# Tuning a minibinder against a polysaccharide biosynthesis domain-containing protein

The target is a polysaccharide biosynthesis domain-containing protein from Bilateria. Its site is a largely helical surface of hydrophobic and polar side chains, bordered by a positively charged loop.

Target sequence: MDNTSKLNDLGLGGAQQSEGPLPSTSAEDYMNDPILEEQWAMKAFQHAETYFNLLCSIESKKLRLTRHDDEIYSRFRAVFPDLKVDILDENQIKSVEGKELWRSFCEEFKELIEDYNYGTLIRTDSKGEYSSDNSFLVVRIQFYAIEIARNREGANDTIRDSFGSKKL

Starting binder, 87 residues: QIEKILKKLQKNAKKLTKFIVKAVEKGELIDFEEIEEEMLKEMKDLWKESPGLSPKDLKELFKEFQKMLKEEFFKAFEKLRRKKKRR

The binder meets the site through its second and third helices and the loop before helix 2. Every structure and binding outcome here comes from computation, not experiment. Each variant is built on and compared with the baseline, the best design so far, and substitutions always refer to the binder.

## Helix 2 and the surface around target H47

Q: Is E36->Q predicted to raise, lower or preserve binding?

A: Preserve it, so the baseline stays. Glutamine in helix 2 still rests against target H47 but lacks the charge for glutamate's salt bridge to target R140. Binder L40 and W47 also lose contact with target K43 and I35, respectively. The bridge appears dispensable.

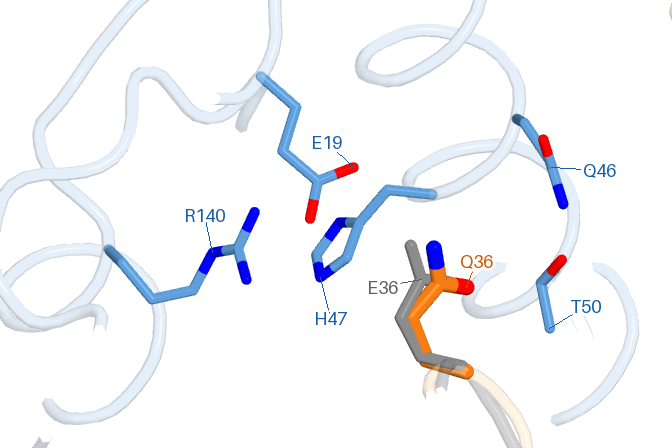
E36->Q, with the old side chain gray, the new one orange, and target residues including H47 and R140 blue. Throughout, dashed lines are the polar contacts of just the one model drawn; the text goes by what most predictions agree on, which may be fewer bonds.

Q: Any predicted binding penalty from F32->L/E33->L/E36->D?

A: None, and no bonus either, so the baseline stands. Originally, binder F32 nestles among target H47, T50, Y51 and L65, binder E33 hydrogen-bonds to the target loop's backbone, and binder E36 pairs with target R140. The variant cannot be placed reliably, so contacts cannot explain the tie.

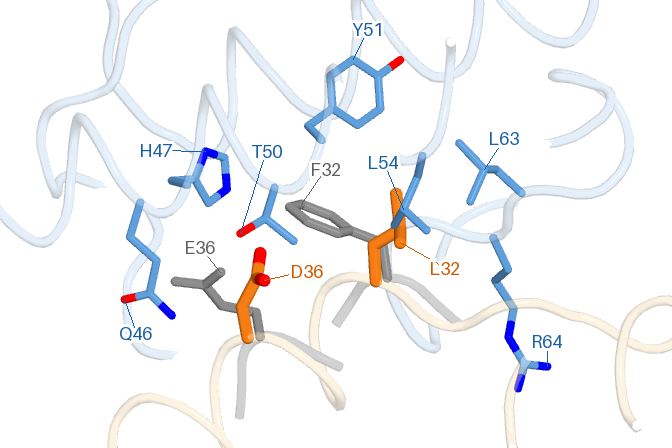
F32->L/E36->D laid onto the earlier design's pose, near target H47, T50, Y51 and L54.

## Helix 3 and the target's helical face

Q: Relative to the baseline, is P55->F modelled as a tighter or a looser binder?

A: Much tighter, and it becomes the baseline. Proline, early in helix 3, touches target I35 and E38. Phenylalanine instead lies against target E38, Q39 and M42, while binder W47 loses target Q39. Covering the hydrophobic methionine with a broad ring plausibly supplies the gain in this background.

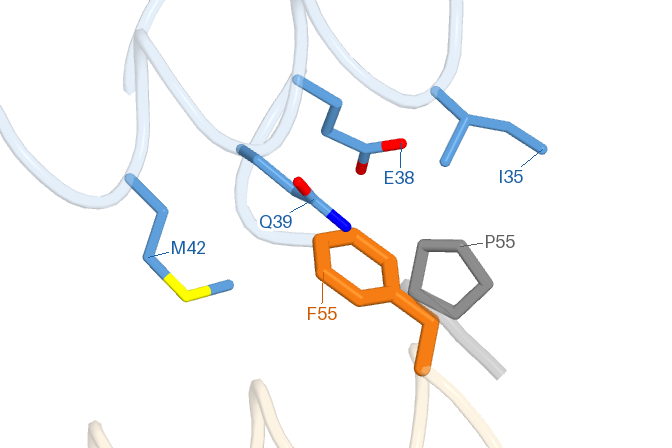
P55->F beside target I35, E38, Q39 and M42.

Q: Is F55->I/K70->M a gain, a loss or neutral for predicted binding?

A: A large loss, and it is dropped. It removes both the ring beside target M42 and a lysine that touches target N53 and hydrogen-bonds to the backbone of target L168. Methionine cannot donate that bond, but with two substitutions and no dependable pose, the cause stays open.

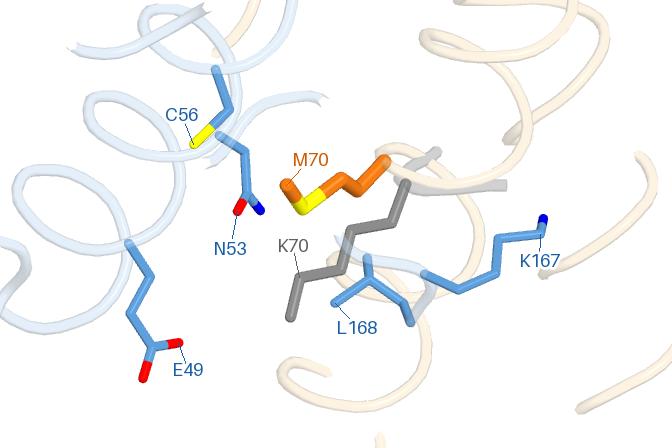
K70->M near target N53, K167 and L168.

Q: Should we expect K59->F to raise, lower or preserve binding?

A: Preserve it, leaving the baseline unchanged. Lysine touches target N3 and M42, whereas phenylalanine meets target F45. Binder K63 also reaches that ring, and binder F73 gains target S57. The exchange seems to be an even one.

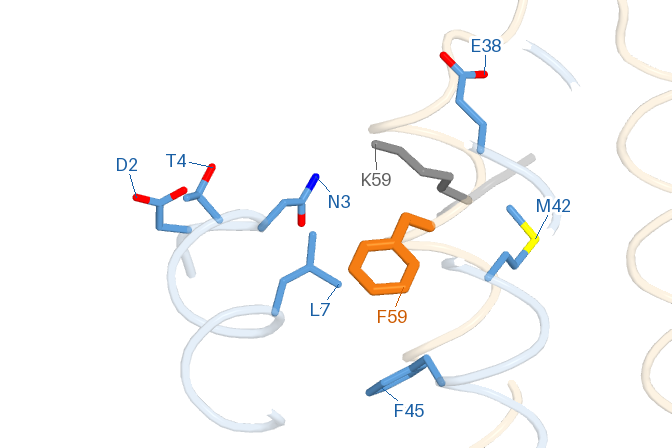
K59->F among target N3, M42 and F45.

Q: Does K59->E/F77->L/R81->E carry a predicted binding penalty?

A: Yes, and it is set aside. Binder E59 only grazes target M42, and binder L77 keeps target S57 but loses I58. Binder F73 shifts from target N53 and L54 to S57 and I58. Glutamate at binder position 81 ends both a like-charge encounter and a contact with target R160. Lost packing may outweigh any electrostatic relief.

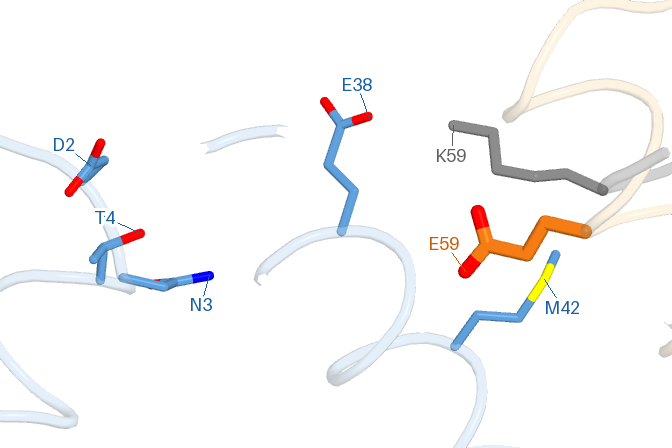
K59->E near target N3, E38 and M42.

## The binder loop and the patch around target I58

Q: Is L29->E predicted to bind more tightly or more loosely than the baseline?

A: More loosely, so leucine stays. In the binder loop, it lies along target K62 and R64. Glutamate keeps the first contact and turns the second into a salt bridge, while binder Q66 loses its hydrogen bond to target Q46. A charge pair may not repay the cost of shedding water and disturbing other contacts.

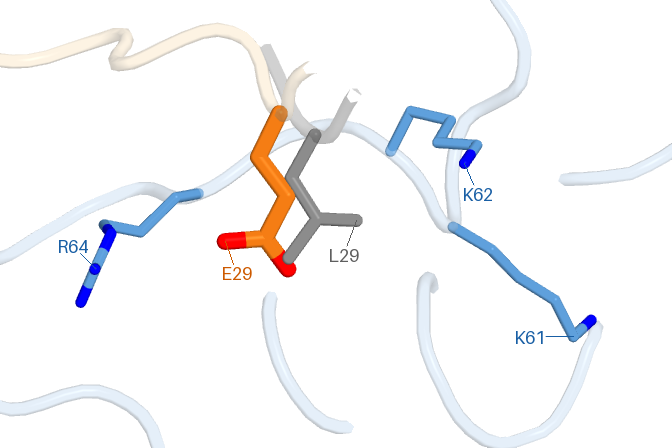
L29->E beside target K61, K62 and R64.

Q: How would you label G27->Q/D31->W/K63->W for computed binding: gain, loss or neutral?

A: Loss, a large one, and the baseline holds. Beforehand, binder G27 skims target K62, binder D31 forms a salt bridge with target R64, and binder K63 has no stable partner. Losing glycine's flexibility or adding bulky tryptophans might spoil the fit, but the variant's placement is too uncertain to tell.

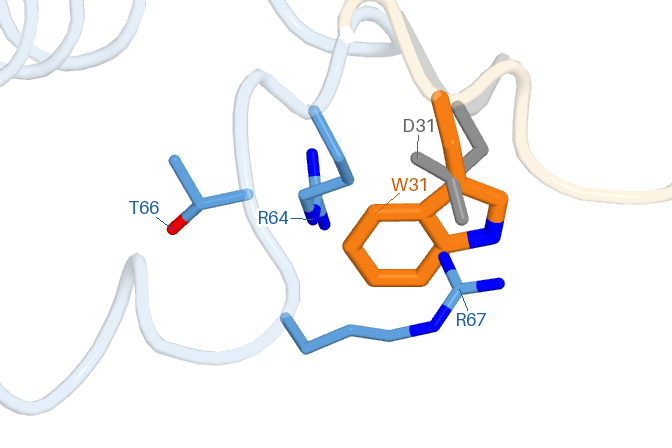
D31->W near target R64, T66 and R67.

Q: Does I20->M/F62->I/F77->H raise, lower or preserve modelled binding?

A: It lowers it sharply and is discarded. In the baseline, binder I20 in helix 1 brushes target L54, binder F62 covers target M42 and Q46, and binder F77 covers target S57 and I58. The more polar histidine may suit that isoleucine poorly, though no trustworthy pose or single substitution confirms this.

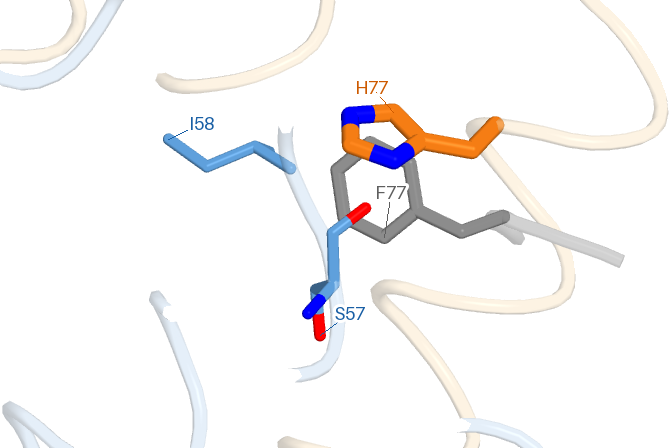
F77->H beside target S57 and I58.

Q: Any computed binding penalty from I30->V/M39->V?

A: None; it is a large bonus, and both valines enter the baseline. Like isoleucine, binder V30 sits against target I58 and L63 and makes backbone hydrogen bonds with target K62 and R64. In helix 2, binder M39 grazes target T50, and valine only grazes target Q46 and T50. Such similar contacts do not explain the improvement.

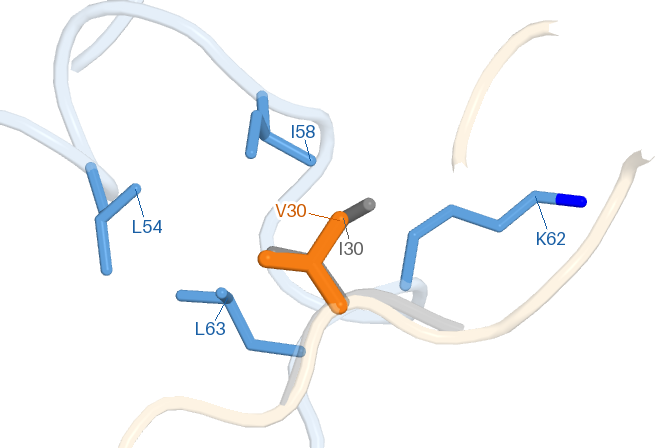
I30->V among target L54, I58, K62 and L63.

## Outer and inner faces of the binder helices

Q: Is I2->L/E38->L expected to be a tighter or a looser binder?

A: Neither; predicted affinity roughly matches the baseline, which stays. These positions in helices 1 and 2 make no lasting target contact before or after, which probably explains the tie.

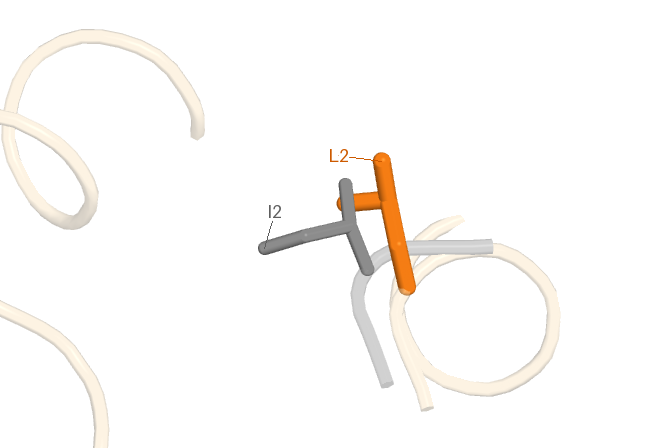
I2->L, with no target residue close enough to be drawn.

Q: Does K59->F/F62->A/F73->L count as a gain, a loss or neutral in predicted binding?

A: A gain, and all three are carried forward. Binder F59 gives up lysine's salt bridge to target E38 and spans target M42 and F45. Binder A62 keeps target M42 and adds F45, while binder L73 keeps target N53 and trades L54 for S57. Nearby, binder V39 and L40 gain target Q46, and binder F55 loses target Q39.

K59->F alone is neutral on an earlier baseline, so perhaps alanine makes room for the new ring. No variant isolates that effect.

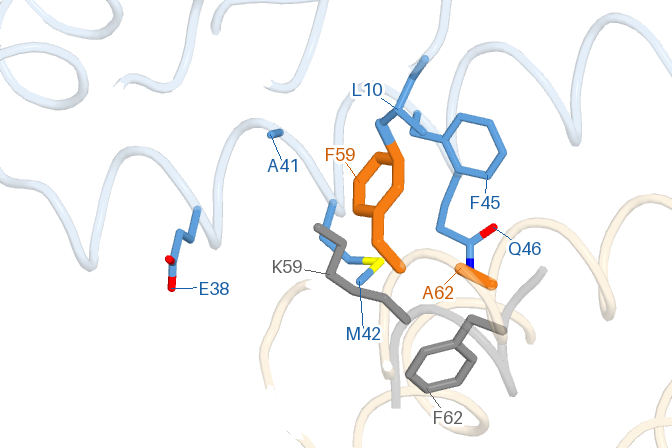
K59->F/F62->A near target E38, M42, F45 and Q46.

## Around target R64

Q: On this baseline, does L29->E raise, lower or preserve predicted binding?

A: It preserves it and is not adopted. This time glutamate retains leucine's packing against both target K62 and R64 while adding the salt bridge, and binder I20 gains target L54. The retained packing may be why the earlier penalty disappears, but the charge pair brings no net gain in either setting.

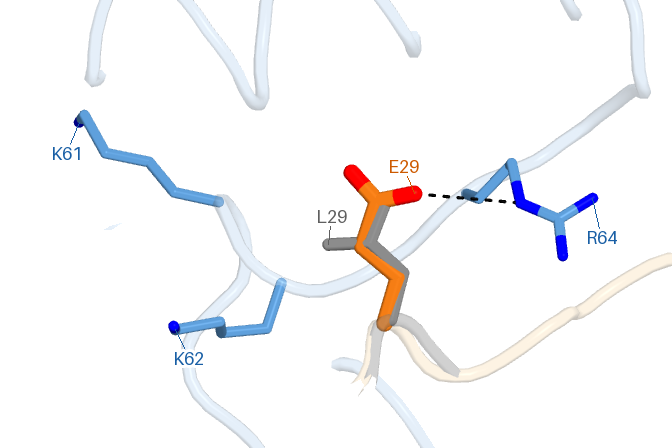
L29->E with target K61, K62 and R64.

Q: Is a binding penalty expected from F32->L?

A: No, nor a bonus, and phenylalanine stays. Leucine keeps target Y51 and L65 and the backbone hydrogen bond to target R64, while losing target H47, T50 and L54. A smaller hydrophobic side chain apparently suffices at the start of helix 2.

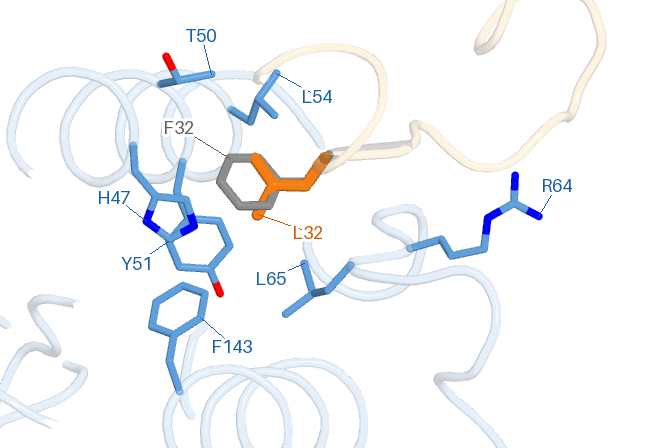
F32->L among target H47, T50, Y51, L54 and L65.

## Across the helical face and its bordering loop

Q: Is V24->L/E36->S/F55->P a tighter or a looser binder in the prediction?

A: Neither, so the baseline is kept. Binder P55 loses target M42, and binder S36 loses the bridge to target R140 and only skims H47. However, binder L24 reaches target I58 and K62, where valine has no steady contact, and binder F32, E33 and A62 gain target F143, L65 and Q46, respectively. These additions may offset the missing ring, or binder F59 may now cover target M42 well enough.

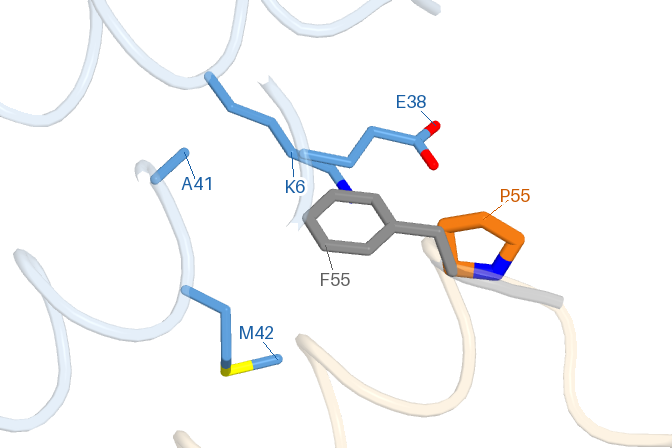
F55->P near target E38, A41 and M42.

Q: Gain, loss or neutral: which describes modelled binding for L29->Y/M43->N/A62->L?

A: Loss, so none is kept. Binder Y29 has leucine's partners, binder N43 turns a faint contact with target Q46 into a hydrogen bond, and binder L62 also reaches that glutamine. Meanwhile, binder L40 and Q66 lose their interactions with it, and binder F74 loses target G164. The newcomers may displace more useful partners of target Q46.

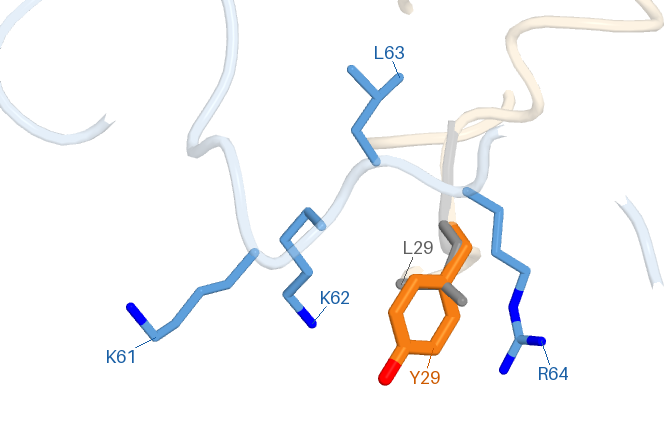
L29->Y beside target K61, K62 and R64.

Q: Is D31->S/L58->Q/K70->G computed to raise, lower or preserve binding?

A: Raise it, making this the baseline. Binder S31 gives up the salt bridge to target R64, binder G70 retains only a light touch on target N53, and binder Q58 brushes target M42 as leucine does. Elsewhere, binder F32 gains target F143, and binder E33 and Q66 gain hydrogen bonds to the backbones of target L65 and T50. Helix 2 loses its bridge to target R140 and its packing against target Q46. Smaller side chains may let the binder settle differently, though no single substitution can take the credit.

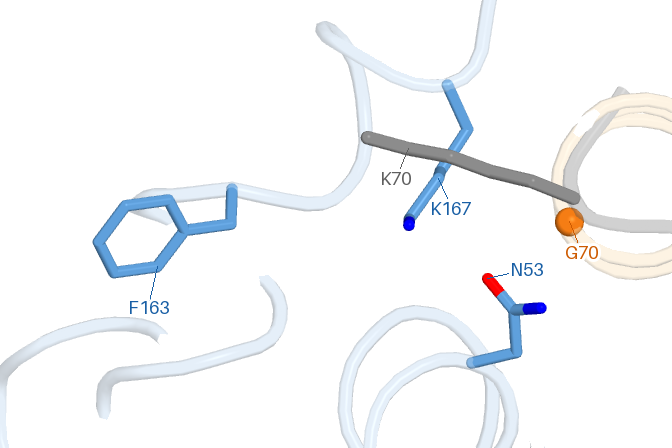
K70->G near target N53, F163 and K167.

## What this target wants from a binder

The best design overall carries I30->V/D31->S/M39->V/P55->F/L58->Q/K59->F/F62->A/K70->G/F73->L. It is predicted to bind far better than the start, with a confidently modelled interface.

Final sequence: QIEKILKKLQKNAKKLTKFIVKAVEKGELVSFEEIEEEVLKEMKDLWKESPGLSFKDQFELAKEFQKMLGEELFKAFEKLRRKKKRR

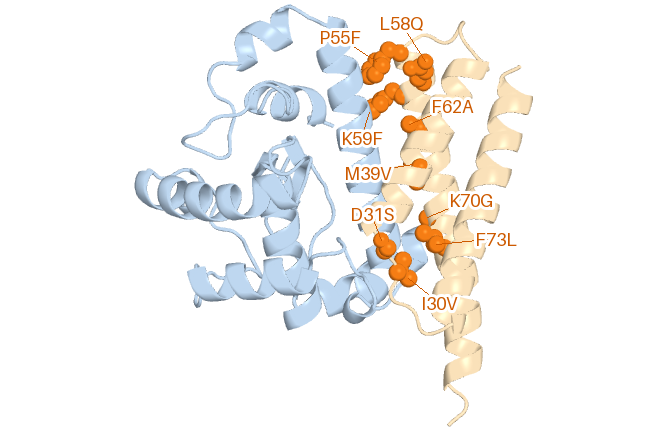
The final complex, with the target pale blue, the binder pale orange and side chains that differ from the start as orange spheres.

The predictions favor hydrophobic cover over target M42 and F45, supplied by binder F55 and F59 with a small A62 alongside. Only F55 shows its benefit alone, and a later combination tolerates its loss. Further along helix 3, polar Q66 hydrogen-bonds to target Q46, T50 and N53, binder L73 and F77 cover target N53, S57 and I58, and binder F74 meets the target's C-terminal end.

At the target loop, they favor backbone hydrogen bonds from binder positions 30, 32 and 33, supported by leucine at 29, valine at 30, and phenylalanine or leucine at 32. Salt bridges seem secondary, since those from binder positions 31, 36 and 59 all disappear in improving variants.

They offer no reward for glutamate at binder position 29. More tentatively, because these changes come in groups, they argue against crowding target Q46, replacing binder F77, or putting tryptophan at binder positions 31 and 63.